# Reshaping a minibinder against herring ependymin

The target is ependymin from Clupea harengus, or possibly one domain of it: EHQPCRPPPQTHGNLWVTAAKGAPASVGEFNYDSQARKLHFKDDALHVNKTDHLEMLIFFEEGIFYDIDSHNQSCHKKTLQSTYHCLEVPPNATHVTEGYLGSEFIGDQGVRMRKWRKRVPELDGVVTVATTSCGCVTLFATLFTDSNDVLVFNFLDVEMKVKNPLEVFVPPSYCDGVALEEEGDTFFGLFH

The starting design is a 90-residue minibinder: GEEEYKDFGFPYLMTDNDLDEEERKKLYEYVSEFLHLQIDILIAKDEEEKEKLFEKAEKVLEKIAKLKGYDSSDLSVDYDDEMFTITLRR

The site is built from target strands and their connecting loops. The binder's second helix lies across target Trp16, Thr18 and Val152, while its first helix rests against target Asn154 and Leu156. Near the start of its second strand, the binder meets target Met113, Phe140, Lys115 and Arg117.

All structures and outcomes here are computed, not measured, and real binding may differ. Each mutant is built on and compared with the reference, meaning the best design so far.

## The edge of the site

The first mutant has isoleucine in place of Glu3, lysine in place of Arg24 and serine in place of Thr85. Binder Glu3 has no stable partner, Arg24 leans on target Leu46, and Thr85 grazes target Tyr100 and Gly102. The modelled interface improves, and this becomes the reference. Neither Ile3 nor Lys24 holds a contact with the target, and Ser85 only adds a brush with target Leu101, so the contacts leave the gain unexplained.

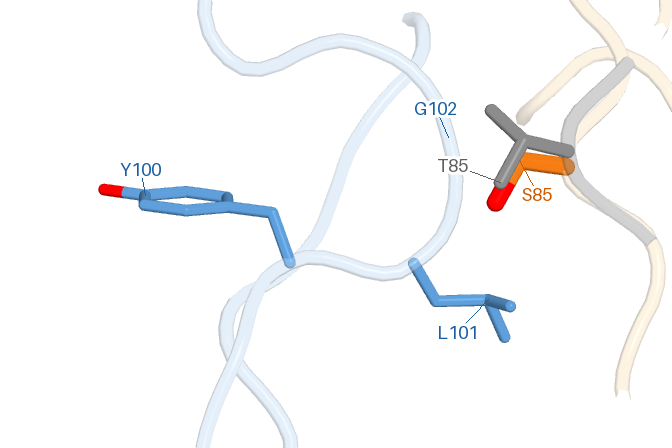
Serine in place of Thr85 beside target Tyr100, Leu101 and Gly102, with the old side chain gray, the new one orange and the target's residues blue. Throughout, dashed lines are the polar contacts of just the one model drawn; some don't hold up in repeat predictions, and the text doesn't count them.

## The second helix and the N-terminal loop

Binder His36 rests on target Thr18 and hydrogen-bonds to the backbone of target Ala23. Serine in place of His36 is expected to hurt, and is not kept. The serine scarcely reaches Thr18, and the binder docks differently. Serine can form hydrogen bonds, but is probably too short to span this gap.

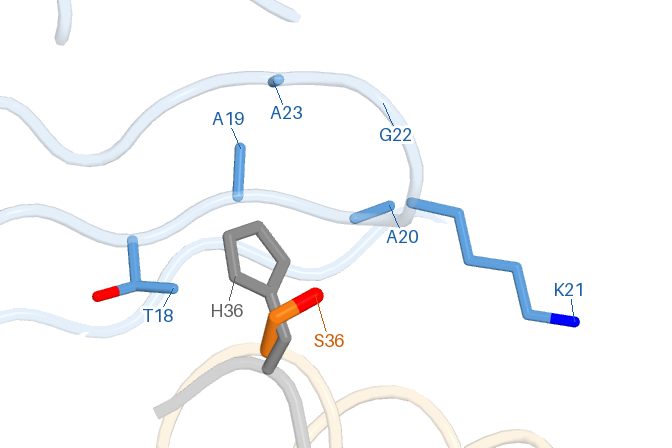
Serine in place of His36, with target Thr18 through Ala23.

Glycine in place of Asp7 changes a binder loop residue that only skims target Asp108 and Gln109. It is predicted to be neutral, so the reference stands. Gly7 brushes target Leu156, and binder Ile3 picks up target Gly135 and Val137, while binder Phe8 and Pro11 lose packing. The more flexible loop seems to trade some contacts for others.

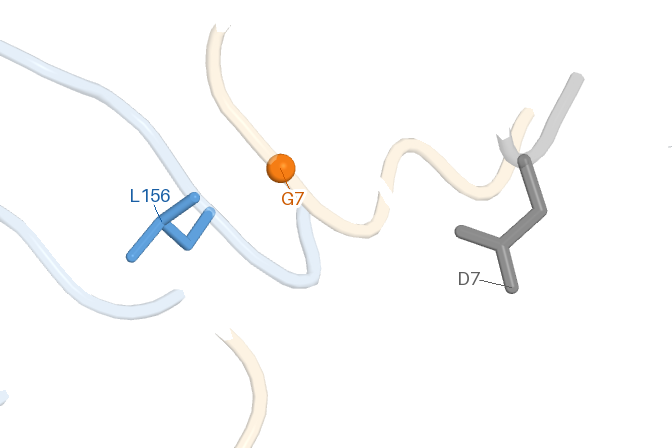
Glycine in place of Asp7 near target Leu156, with the old binder overlaid on the new pose.

The next mutant combines valine in place of His36, methionine in place of Phe84 and leucine in place of Arg90. The histidine links target Thr18 and Ala23, the phenylalanine grazes target Leu101, and the arginine forms a salt bridge with target Asp108. The combination is predicted to be severely damaging and is dropped, with no reliable placement of the binder. Losing both polar links is a plausible cause, although no single change can be blamed.

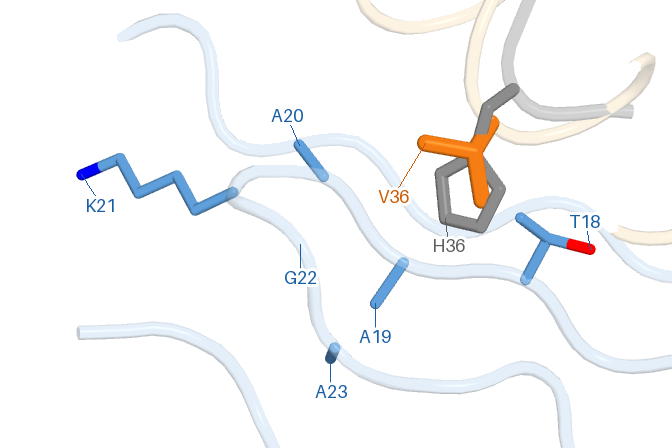
Valine in place of His36, with target Thr18 through Ala23.

Binder Ile39, on the second helix, nestles among target Thr18, Ala19, Ala20, Val150 and Val152. Tyrosine in place of Ile39 is predicted to be tolerated, without a gain that would displace the reference. The ring gives up Val152, reaches target Lys21 and hydrogen-bonds to the backbones of Ala19 and Val150. The binder shifts, however, and its Leu35 and His36 come off Thr18, which may cancel the benefit.

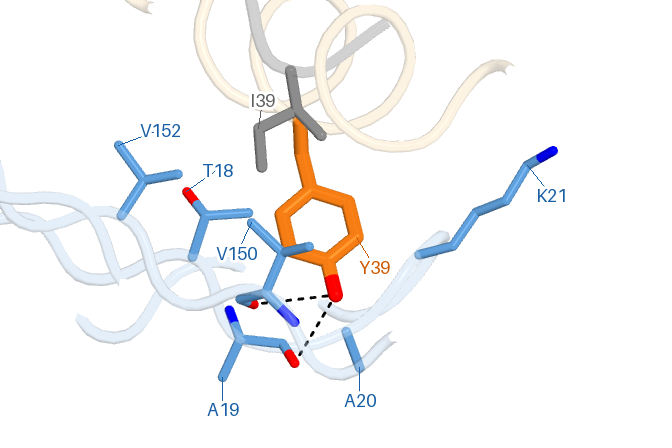
Tyrosine in place of Ile39 among target Thr18 through Lys21, Val150 and Val152.

One helical turn earlier, glycine in place of Leu35 removes a side chain that covers target Trp16 and Thr18. This mutant underperforms in silico and is set aside. Gly35 hardly meets Thr18, the pose shifts, and binder Tyr28 also loses Trp16. Glycine probably leaves the indole poorly covered and makes the helix less stable.

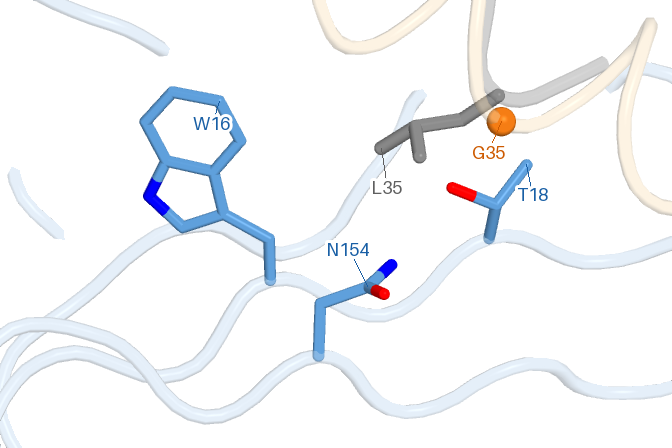
Glycine in place of Leu35, with target Trp16, Thr18 and Asn154.

Glycine in place of Leu35 returns alongside asparagine in place of Asp16 and valine in place of Ile39. Binder Asp16 has no lasting contact, whereas the leucine and isoleucine together cover the target from Trp16 to Val152. The modelled interface deteriorates, and the reference is unchanged. Binder Asn16 hydrogen-bonds to target Asp44, but Gly35 only grazes target Thr18 and Val39 retains just target Val150. Thinner packing along the helix is the likely cost.

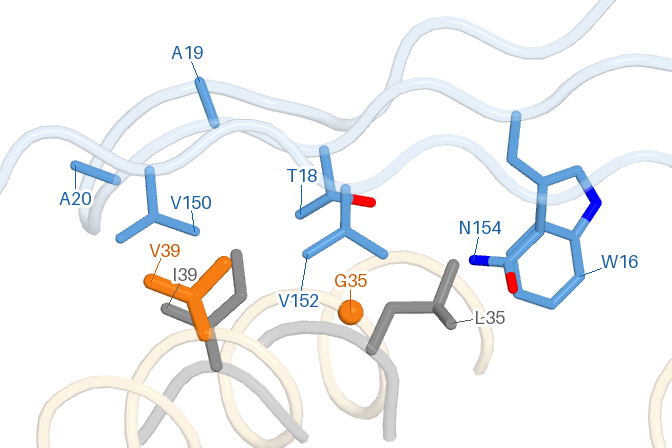
Valine in place of Ile39 and glycine in place of Leu35, with target Trp16, Thr18, Val150 and Val152.

Another mutant carries phenylalanine in place of Tyr5, tyrosine in place of Val31 and phenylalanine in place of His36. Binder Tyr5 lies against target Thr132, Val137 and Leu139, Val31 against target Trp16, and His36 against target Thr18 and Ala23. Together the changes are predicted to be strongly deleterious, and none is kept. No convincing complex emerges. Crowding at Trp16 or loss of the histidine's hydrogen bond could each contribute.

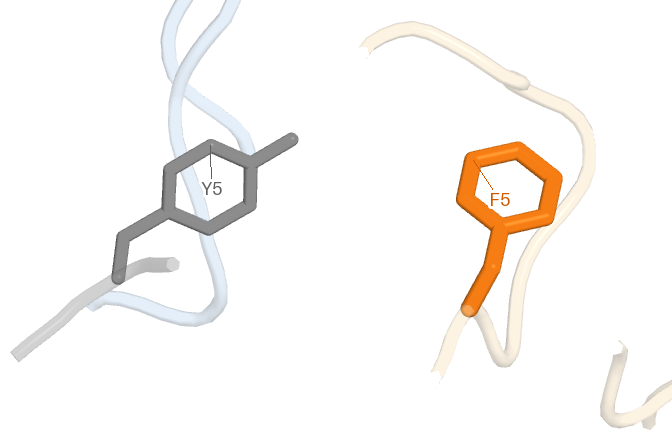
Phenylalanine in place of Tyr5, with the old binder overlaid on the new pose and no target residue near enough to draw.

Threonine in place of Glu4 comes with alanine in place of Tyr5 and leucine in place of Tyr28. Binder Glu4 has no regular partner, Tyr5 covers the target patch around Leu139, and Tyr28 touches target Trp16 and His47. This set is expected to hurt badly and is discarded. The binder finds no well-defined position, perhaps because aromatic packing is removed at separate parts of the site at once.

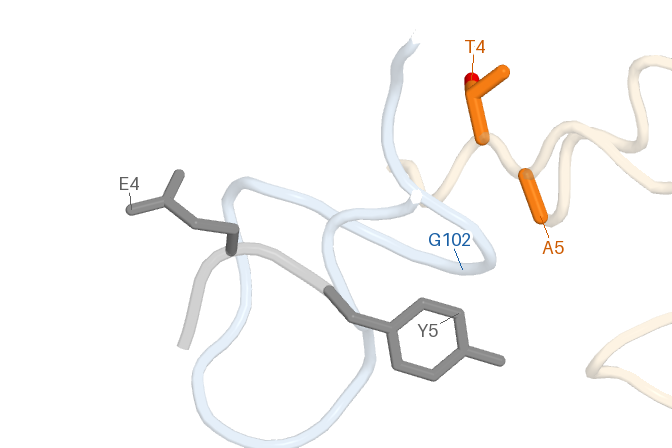
Alanine in place of Tyr5 and threonine in place of Glu4, with target Gly102 and the old binder overlaid on the new pose.

## The loop between the helices and the C-terminus

Here the changes are tyrosine in place of Thr15, glutamine in place of Leu88 and asparagine in place of Arg90. The threonine skims target Asp157, the leucine's backbone hydrogen-bonds to target Gln109, and the arginine pairs with target Asp108. In silico the mutant underperforms the reference, which stays. Tyr15 reaches target Trp16, Val27 and Leu46 and hydrogen-bonds to target His47, Gln88 meets target Ile106, and Asn90 has no steady partner. The binder shifts, taking its Pro11 and Met14 off target Leu156, and these losses may outweigh the new contacts.

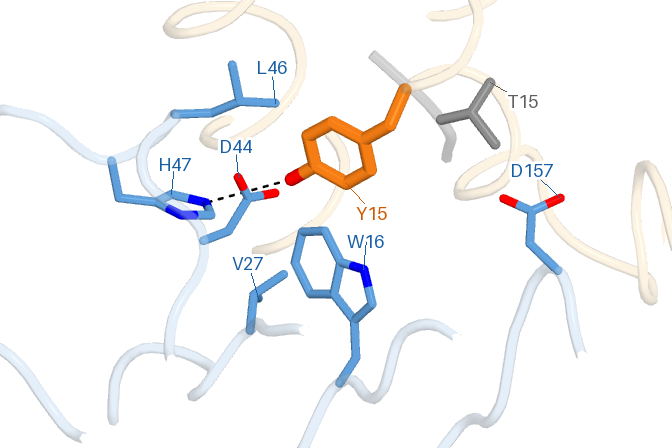
Tyrosine in place of Thr15, with target Trp16, Val27, Leu46, His47 and Asp157.

## The far end of the second helix

Binder Ile43 sits against target Phe144. With tryptophan in place of Ile43, the modelled interface deteriorates sharply, and the change is rejected. There is no trustworthy pose to inspect, but the indole is probably too bulky for a space that suits isoleucine.

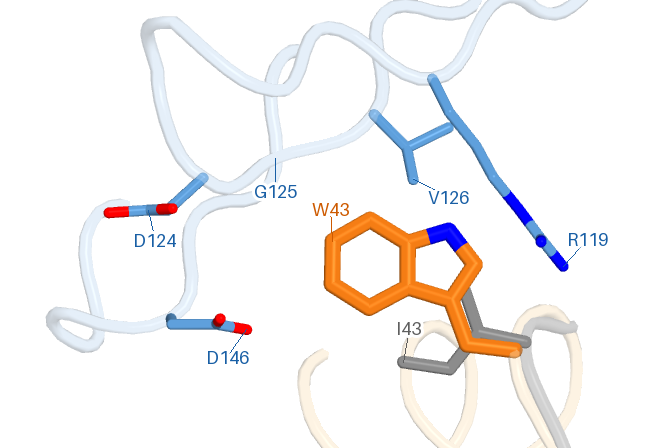
Tryptophan in place of Ile43, with target Arg119, Val126 and Asp146 and the old binder overlaid on the new pose.

Asparagine in place of Ile39 puts an amide where the binder meets target Thr18, Ala19, Ala20, Val150 and Val152. This is predicted to be highly damaging, so isoleucine stays. The binder can no longer be placed with confidence. Since tyrosine is tolerated here, the likely problem is burying a small polar group against a largely nonpolar surface.

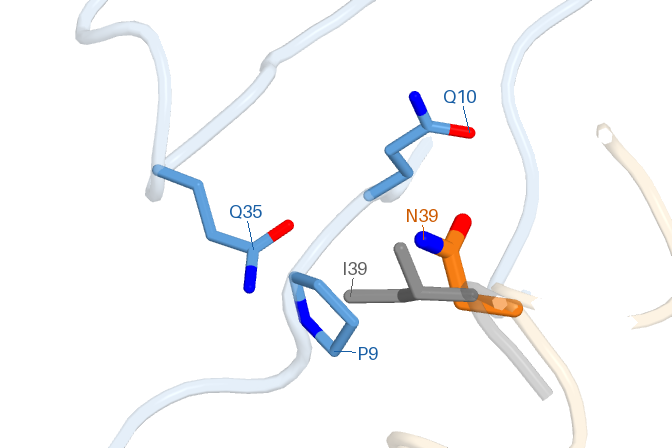
Asparagine in place of Ile39, with target Pro9, Gln10 and Gln35 and the old binder overlaid on the new pose.

## Both helices and target Asn154 to Asp157

The next mutant has glycine in place of Asp7, asparagine in place of Pro11 and valine in place of Ile39. Binder Asp7 skims target Asp108 and Gln109, Pro11 in the first helix rests on target Leu156, and Ile39 fills the target patch around Ala20 and Val152. The combination is predicted to be highly advantageous and becomes the reference.

Asn11 keeps the Leu156 contact and hydrogen-bonds to both the backbone and side chain of target Asp157. Val39 still meets target Thr18, Ala20 and Val152, while binder Gln38 gains a hydrogen bond to target Asn154 and binder Ile43 reaches target Val150. The asparagine is an attractive explanation, given that Gly7 alone is neutral, but neither it nor the valine is tested separately.

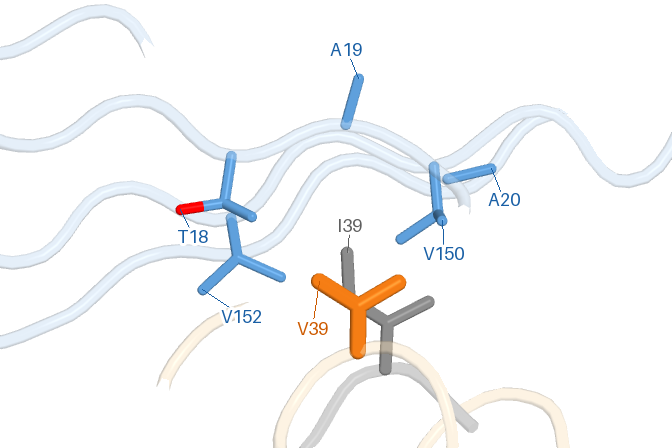
Valine in place of Ile39 among target Thr18, Ala19, Ala20, Val150 and Val152.

Alanine in place of Asn11, glycine in place of Leu35 and arginine in place of Gln38 follow. The old asparagine bonds to target Asp157, the leucine covers target Trp16 and Thr18, and the glutamine bonds to target Asn154. This mutant underperforms greatly in silico and is dropped. No dependable pose remains, plausibly because both helices lose their footing together.

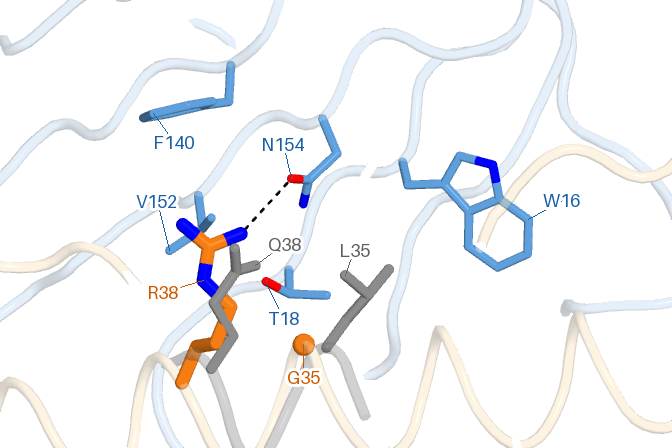
Arginine in place of Gln38 and glycine in place of Leu35, with target Trp16, Thr18, Phe140, Val152 and Asn154.

## The loops flanking the first helix

In the current reference, binder Thr15 lies against target Asp157. Serine in place of Thr15 is predicted to be deleterious and is not carried forward. The serine holds no contact, binder Asn11 loses its hydrogen bonds to Asp157, and binder Tyr28 leaves target Trp16. Threonine's compact, branched shape may help keep this stretch in register.

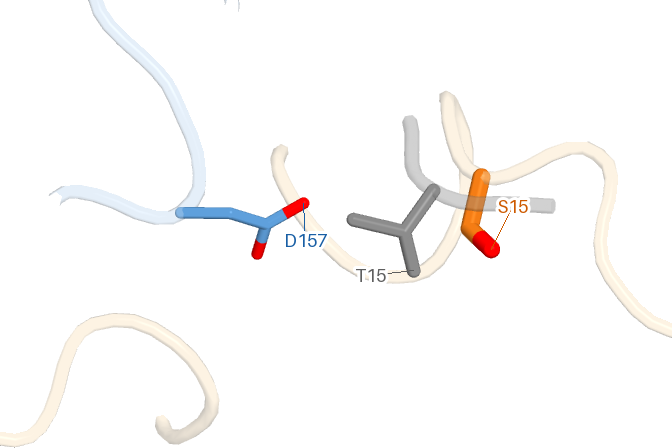
Serine in place of Thr15, with target Asp157.

Next door, binder Asp16 only brushes target His47. Asparagine in place of Asp16, now on its own, is expected to help and joins the reference. The asparagine makes no persistent contact, so no direct interaction explains this. In the starting design the aspartate lies near target Asp44, and removing its charge may ease repulsion. In the earlier mutant with this change, the accompanying helix changes may have masked any benefit.

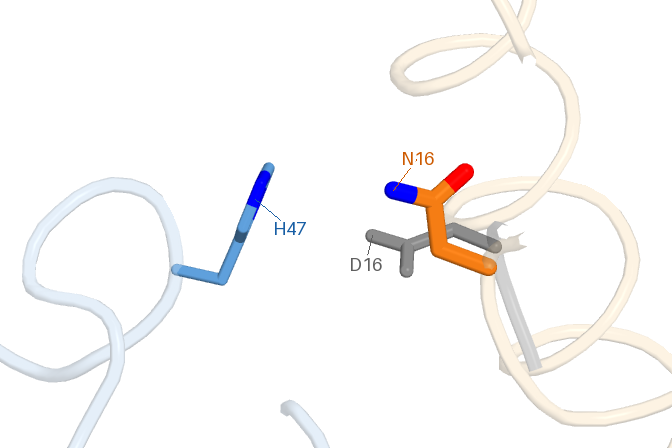
Asparagine in place of Asp16, with target His47.

Asparagine in place of Phe8 replaces a ring that touches target Leu101 and Val111. The change is predicted to be slightly beneficial and is kept. Asn8 retains only Val111, so packing does not account for the small gain.

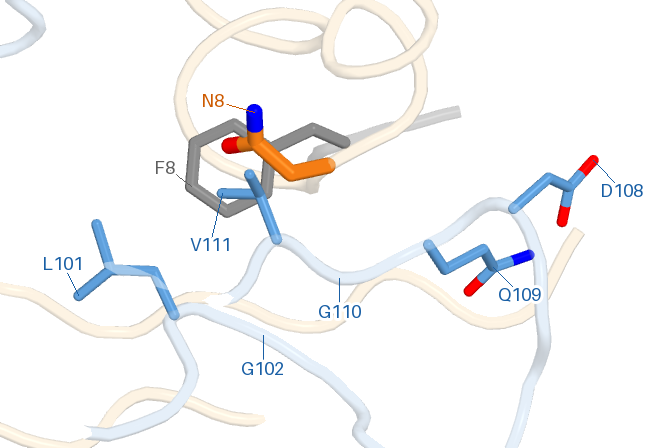
Asparagine in place of Phe8, with target Leu101, Gly102 and Asp108 through Val111.

## The whole interface

This last mutant is the best overall, far outperforming the start in silico with a confidently modelled interface: GEIEYKGNGFNYLMTNNDLDEEEKKKLYEYVSEFLHLQVDILIAKDEEEKEKLFEKAEKVLEKIAKLKGYDSSDLSVDYDDEMFSITLRR

It carries forward Ile3, Gly7, Asn8, Asn11, Asn16, Lys24, Val39 and Ser85.

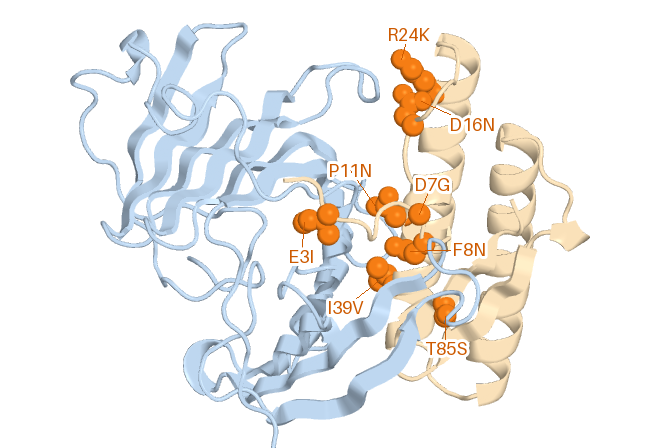
The final complex, with the target pale blue, the binder pale orange and side chains that differ from the start as orange spheres.

The predictions favor a binder whose second helix presents a closely fitted, mostly nonpolar face. Binder Tyr28, Val31 and Leu35 cover target Trp16, valine or isoleucine at 39 fills the target patch around Ala20 and Val152, and Ile43 meets target Phe144. Away from the helix, binder Tyr5 and Met83 supply packing near target Leu139 and Phe140, though neither is tested alone.

Around that core, the predictions favor polar side chains that reach specific partners: binder His36 to the backbone of target Ala23, Gln38 to target Asn154, and Asn11, apparently supported by Thr15, to target Asp157. They also prefer a neutral amide to an acid at binder position 16. They argue against glycine at binder position 35, serine at 15 or 36, asparagine at 39 and tryptophan at 43, and against combinations that give up several established contacts at once.